The target is a DprA winged helix domain-containing protein from Mycobacterium sp. 1245111.1.

Target sequence: MAGSRRTGCAKQGEPMSTSANGDELGAQVLNLLQAKDQPLGSILRALAAQGVSRAVASNTIDTLIHQGRIVVTDQRRVQLVRNQPAEAAG

Starting binder sequence: SNSAFIYPLPRRSASVLMAIFRRIDRYLEEYGTTDGLKAVARRIAERKMKEHGVTSPRSRKLIMEMVDDYLEIIQ

Predicted starting complex, target first:
Amino acid sequence: MAGSRRTGCAKQGEPMSTSANGDELGAQVLNLLQAKDQPLGSILRALAAQGVSRAVASNTIDTLIHQGRIVVTDQRRVQLVRNQPAEAAG
Amino acid sequence: SNSAFIYPLPRRSASVLMAIFRRIDRYLEEYGTTDGLKAVARRIAERKMKEHGVTSPRSRKLIMEMVDDYLEIIQ
Repeated sequence: MAGSRRTGCAKQGEPMSTSANGDELGAQVLNLLQAKDQPLGSILRALAAQGVSRAVASNTIDTLIHQGRIVVTDQRRVQLVRNQPAEAAG
Repeated sequence: SNSAFIYPLPRRSASVLMAIFRRIDRYLEEYGTTDGLKAVARRIAERKMKEHGVTSPRSRKLIMEMVDDYLEIIQ
């Protein structure tokens, strides 16, 4: 009743609106990279702006690397793998 | 040659890079300081690359550079 204990009470409401996990985060990373190759830090900052922790973002990126969807280039950038682009309009 | 090809880090080496980042993050969580972090991160990277057989000088140099980039991100 006199529950005046503040256990970081404001944290719940803000990151909840962007609590996408797994497939959605991977899609967001791929979406960023479709626009341009970019440094890893740029991707991490973009995800952090959406409330995604660095650990979750790094796991997402590692998953995409393991799946063969993205590569790290010799210019210190992350790039989409286009080993089999769908020939849509040929 | 005439093409602007970008040479990608082999997938295994890129995965090692991400493992290095996770280990750096775990160090920060455990010790709560960035003091000496560059030296610690360098040792983590060298150990991980050795453990996983990342031997190409080009790959090792790129990984070390990207570790430096990562440290700038996490301050």

All structures and binding changes here are computed predictions, not measurements.

## Trial 1

What's the binding outcome of mutating the binder from L to N at position 62, E to D at position 65 and I to F at position 73?

Prediction: A large reduction. In the binder's third helix, D65 gains a salt bridge to target R76, and F73 reaches beyond target G41 to P39 and R45. However, N62 gives up most of leucine's packing against target D74 and R76, which may outweigh those gains. The starting design remains the parent, the best so far.

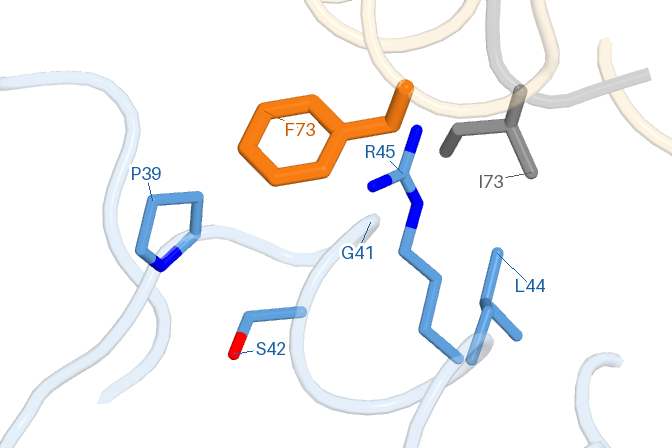
I to F at position 73 near target P39, G41 and R45, with the old side chain gray, the new one orange and target residues blue. The close-ups each come from a single predicted structure, whose polar contacts are dashed; a bond that most other predictions lack is treated as absent in the text.

## Trial 2

What's the binding verdict on I to F at position 6, Y to L at position 7, R to K at position 11 and D to I at position 25?

Prediction: Unfavorable, with much weaker binding. The loop mutations preserve contact with target T73 and D74. In the first helix, though, K11 only grazes target I65 and H66, where arginine packed, and uncharged I25 cannot keep the salt bridge to target R54. Binder Y70 also loses R54.

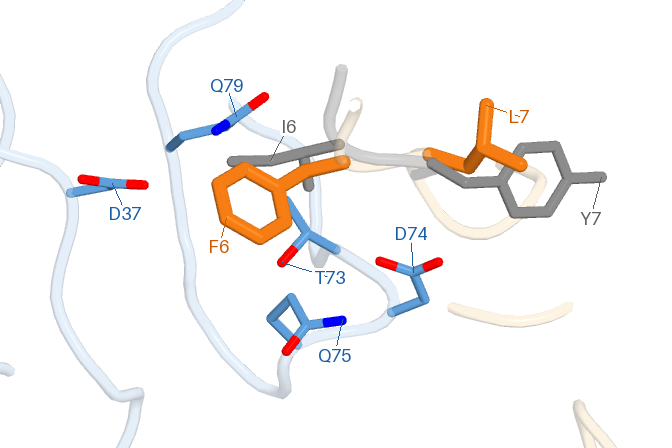
I to F at position 6 and Y to L at position 7, beside target T73, D74 and Q75.

## Trial 3

Will R to Q at position 11 and I to L at position 73 let the binder engage the target more strongly?

Prediction: Yes, more strongly. Q11 still packs against target I65 and H66, and now hydrogen bonds to their backbone, which suits a neutral amide. L73 adds target L44 to its contact with G41. Either mutation could be responsible, and both pass into the new parent.

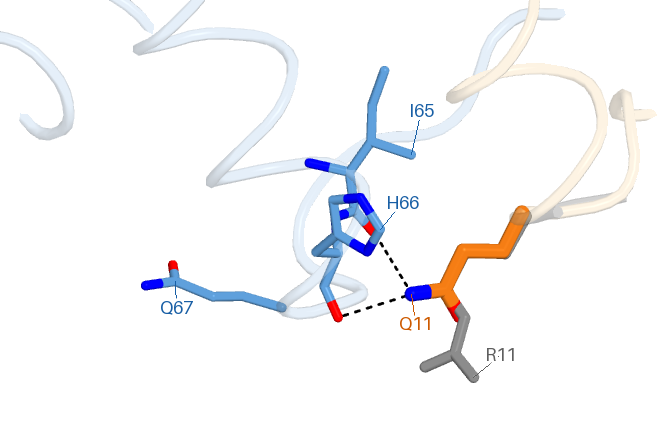
R to Q at position 11, beside target I65 and H66.

## Trial 4

What's the binding outcome of Y to F at position 7, L to E at position 28, L to F at position 62 and D to E at position 69?

Prediction: A large reduction. F7 and F62 add packing around target D74, and E28 gains a salt bridge to target R54. Yet E69 loses aspartate's salt bridge to target R76, and binder M66 leaves target V72. These losses may matter more.

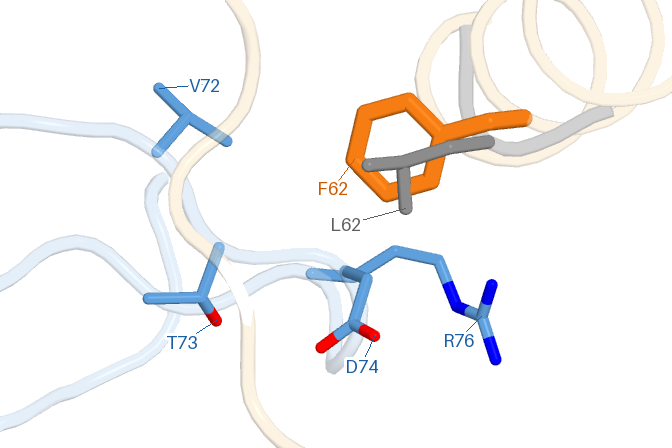
L to F at position 62, near target V72, T73, D74 and R76.

## Trial 5

What's the binding verdict on E to L at position 65 and L to P at position 73?

Prediction: Unfavorable, with far weaker binding. L65 still lies against target R76, but P73 trades target G41 and L44 for R45. Proline lacks a backbone NH and may distort the helix. Binder Q11 and Y70 also lose their hydrogen bonds to the target.

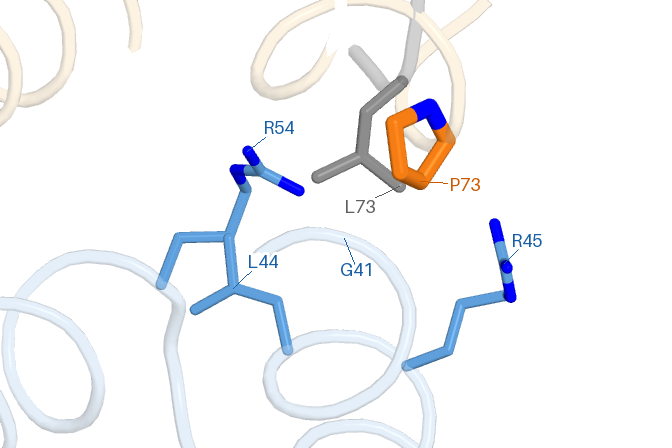
L to P at position 73, near target G41, L44 and R45.

## Trial 6

Will Y to F at position 7, P to I at position 8 and I to V at position 74 strengthen binding?

Prediction: Yes, binding strengthens. F7 keeps the backbone hydrogen bond to target D74 and adds packing there. I8 covers target V71 as proline did, and its branched shape may suit a loop running alongside a strand. V74 sits closer against target R54. All three carry forward.

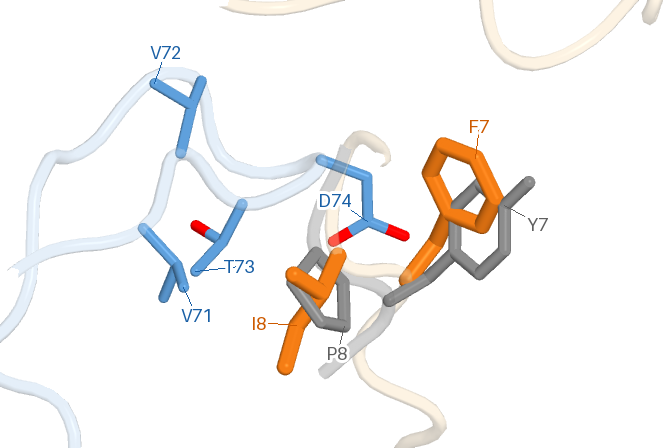
Y to F at position 7 and P to I at position 8, along target V71 to D74.

## Trial 7

What's the binding outcome of I to N at position 8, D to A at position 25, M to Q at position 66 and D to K at position 69?

Prediction: A large reduction, with no reliable binding arrangement. The parent's salt bridges to target R54 and R76 both lose their acids, and K69 could repel R76. Polar groups also replace hydrophobic cover for target L40, V71 and V72.

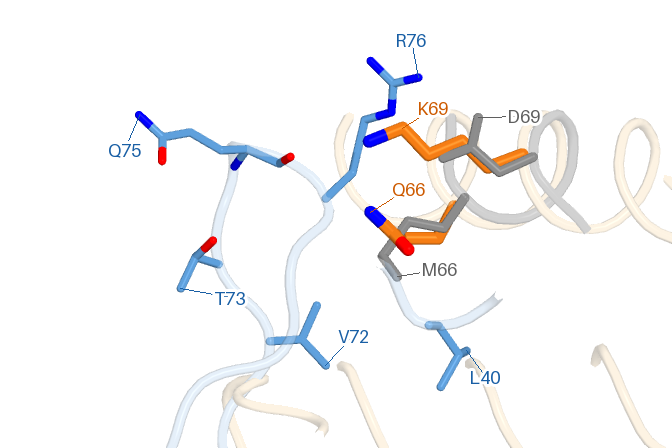
M to Q at position 66 and D to K at position 69, laid onto the parent's pose near target L40, V72 and R76.

## Trial 8

What's the binding verdict on F to Q at position 7, E to W at position 65, D to Q at position 69 and V to D at position 74?

Prediction: Unfavorable, with much weaker binding and an uncertain placement. Removing both acids beside target R76 is one plausible cause. The ring against target D74 and the valine against target R54 also go.

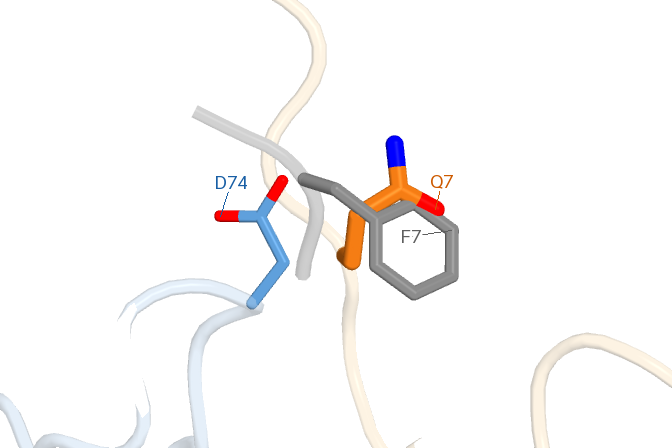
F to Q at position 7, with target D74.

## Trial 9

Will K to R at position 50 and Y to H at position 70 let the binder engage the target more strongly?

Prediction: Yes, more strongly. Position 50, in the second helix, makes no lasting target contact before or after. H70 gives up tyrosine's hydrogen bond to target R54 and most of its packing on R54 and L44, while binder D25 now packs against R54. The contacts do not readily explain the gain. This becomes the parent.

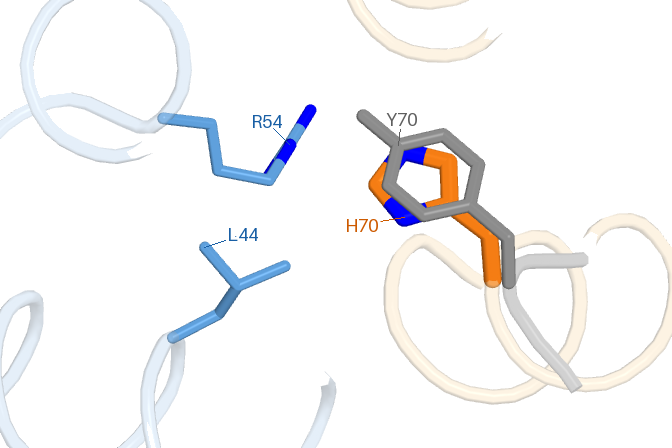
Y to H at position 70, near target L44 and R54.

## Trial 10

What's the binding outcome of A to Q at position 14, L to P at position 62, D to H at position 69 and L to I at position 73?

Prediction: A large reduction, without a dependable model of the complex. Glutamine may crowd target I65 where alanine fitted, proline may disrupt the third helix, and H69 removes an acidic partner of target R76.

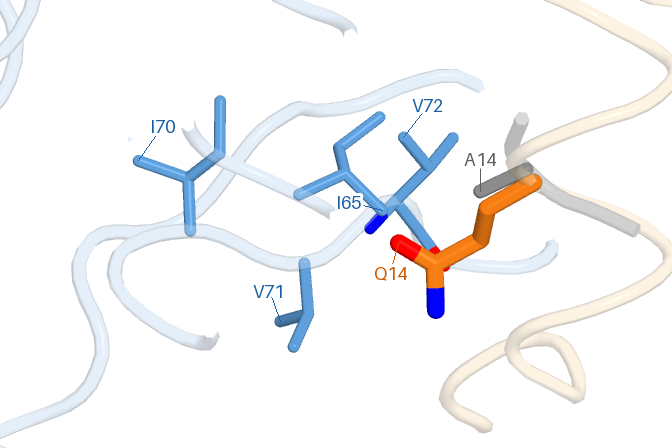
A to Q at position 14, near target I65 and V72.

## Trial 11

What's the binding verdict on Q to N at position 11, L to I at position 62, D to E at position 69 and V to F at position 74?

Prediction: Unfavorable, with far weaker binding. The shorter N11 holds target I65 but loses H66, I62 loses target R76, and F74 scarcely meets target R54. E69 keeps the R76 salt bridge this time, so that bridge alone appears insufficient.

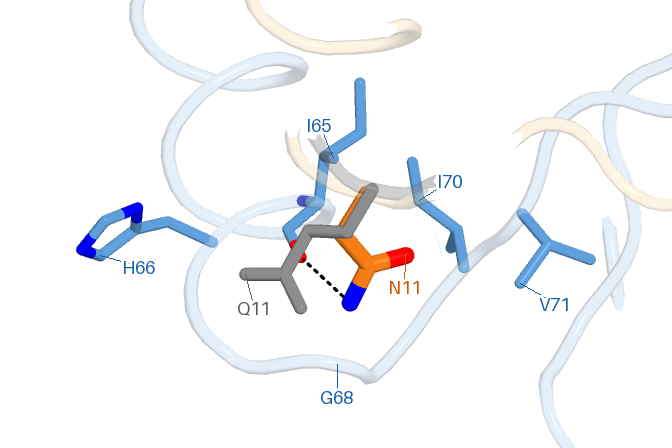
Q to N at position 11, near target I65 and H66.

## Trial 12

Will F to W at position 7, F to V at position 21, R to A at position 23 and R to H at position 42 strengthen binding?

Prediction: Yes, binding strengthens. W7 keeps the same contacts with target D74 using a broader ring, while V21 largely releases target L40. Positions 23 and 42 make no steady target contact. Binder A14 gains target V72 and binder L73 gains target G41, hinting at a shifted fit. All four mutations enter the parent.

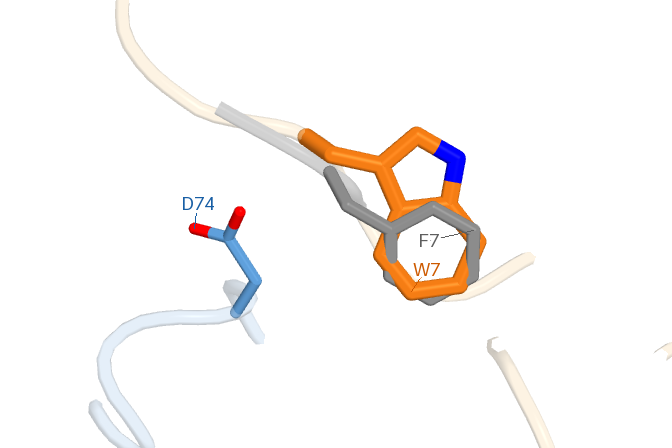
F to W at position 7, beside target D74.

## Trial 13

What's the binding outcome of W to Y at position 7 and V to I at position 74?

Prediction: A reduction. Y7 retains the hydrogen bonds and packing at target D74, and I74, like valine, only brushes target R54. The contacts leave this decline unexplained.

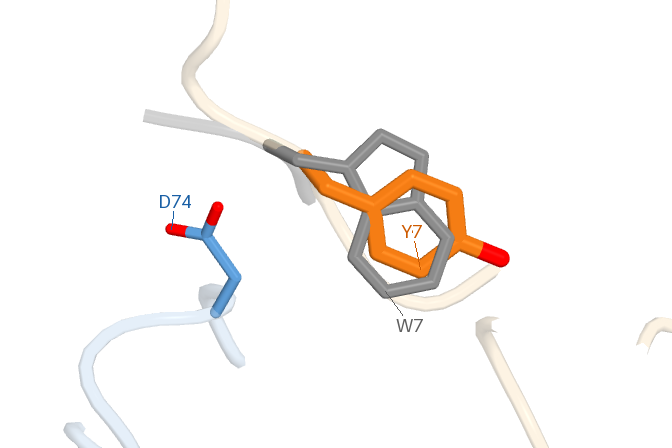
W to Y at position 7, beside target D74.

## Trial 14

What's the binding verdict on L to N at position 9, Q to S at position 11, A to D at position 14 and L to N at position 62?

Prediction: Unfavorable, with much weaker binding and no trustworthy placement. In the parent, L9 and A14 cover hydrophobic target V72 and I65, where burying an amide or a charge is probably costly. S11 may be too short to reach the target backbone.

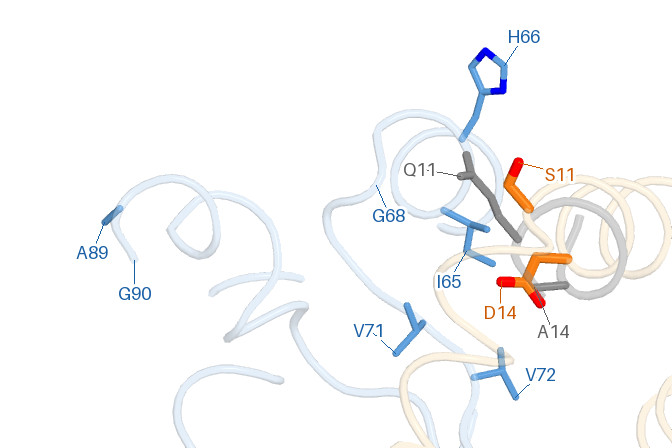
A to D at position 14 and Q to S at position 11, near target I65, H66 and V72.

## Trial 15

Will D to G at position 25 and V to N at position 74 let the binder engage the target more strongly?

Prediction: No, far less strongly. G25 loses both the salt bridge and the packing with target R54, and glycine may loosen the helix. N74 stays as marginal a contact as valine, making position 25 the likelier cause.

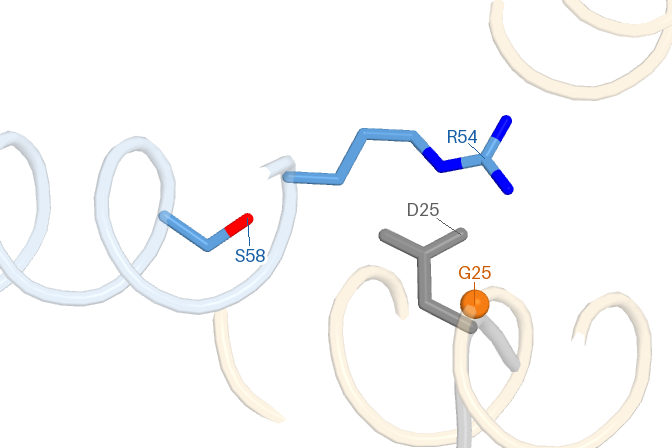
D to G at position 25, near target R54 and S58.

## Trial 16

What's the binding outcome of L to F at position 9, M to L at position 18 and D to Y at position 25?

Prediction: A large reduction. F9 keeps target V72, and L18 keeps methionine's partners, target L40, S58, I61, D62 and I65. Y25 packs against target L44 and R54 but cannot form the salt bridge, again suggesting that the charge matters.

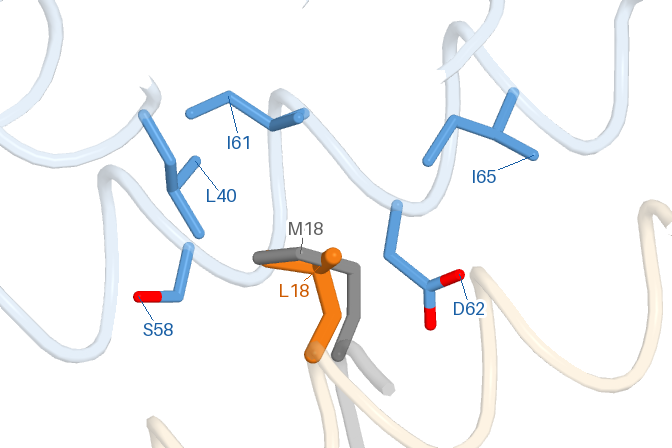
M to L at position 18, among target L40, S58, I61, D62 and I65.

## Trial 17

What's the binding verdict on L to W at position 9 and H to Y at position 70?

Prediction: Unfavorable, with far weaker binding. W9 adds packing and a hydrogen bond at target T73, and Y70 packs on target L44. Meanwhile binder D25 loses its salt bridge to target R54, and binder L62 leaves target R76. The larger rings may push the binder out of position.

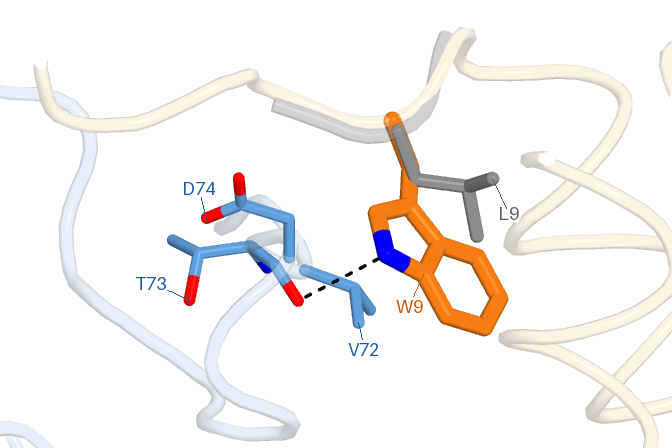
L to W at position 9, beside target V72, T73 and D74.

## Trial 18

Will Q to K at position 11, M to Y at position 18 and M to Y at position 66 strengthen binding?

Prediction: No, binding weakens sharply, and the binder's placement is unresolved. Rigid rings may not fit where flexible methionines meet target I61, I65 and V72. Lysine also removes the amide that bonds to the backbone of target I65 and H66.

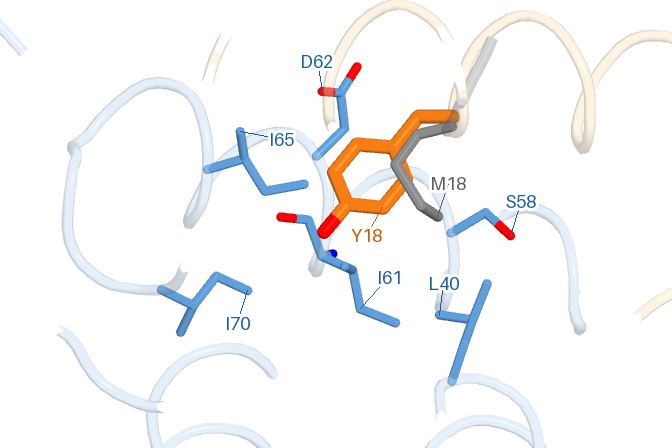
M to Y at position 18, laid onto the parent's pose near target L40, I61 and I65.

## What this target wants

The best design comes from trial 12 and includes the mutations from trials 3, 6 and 9. It is predicted to bind far better than the start, with a confidently modelled interface.

Final binder sequence: SNSAFIWILPQRSASVLMAIVRAIDRYLEEYGTTDGLKAVAHRIAERKMREHGVTSPRSRKLIMEMVDDHLELVQ

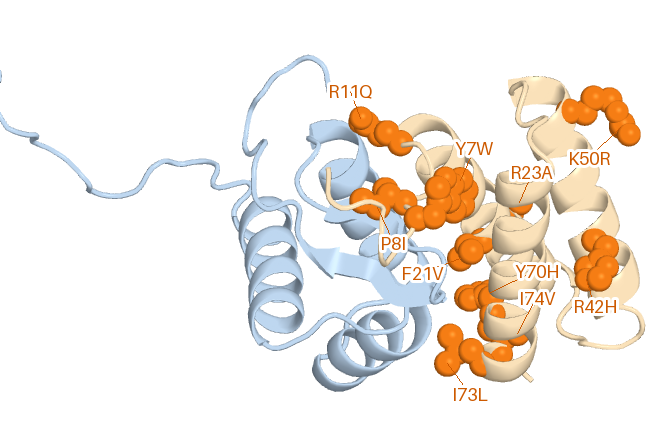
The final complex, with the target pale blue, the binder pale orange and side chains that differ from the start as orange spheres.

Because mutations come in groups, individual preferences are inferences. The predictions favor a binder loop whose backbone pairs with target V72 and D74, carrying tryptophan at position 7 and aliphatic side chains at 8 and 9.

In the first helix, they favor Q11 for the backbone of target I65 and H66, a small A14, and a flexible M18 against target L40, I61 and I65. Binder S15 and R22 supply polar partners for target D62, though neither is varied. Binder D25 supplies the acid for target R54.

In the third helix, they favor L62, E65, M66 and D69 around target R76, with L73 against target G41, L44 and R45.

The predictions argue against losing the acids at binder positions 25 and 69, placing proline in the third helix, putting polar groups at 9, 14 or 62, and crowding 9 or 18 with rings. Extra contacts often fail to help when established ones are lost.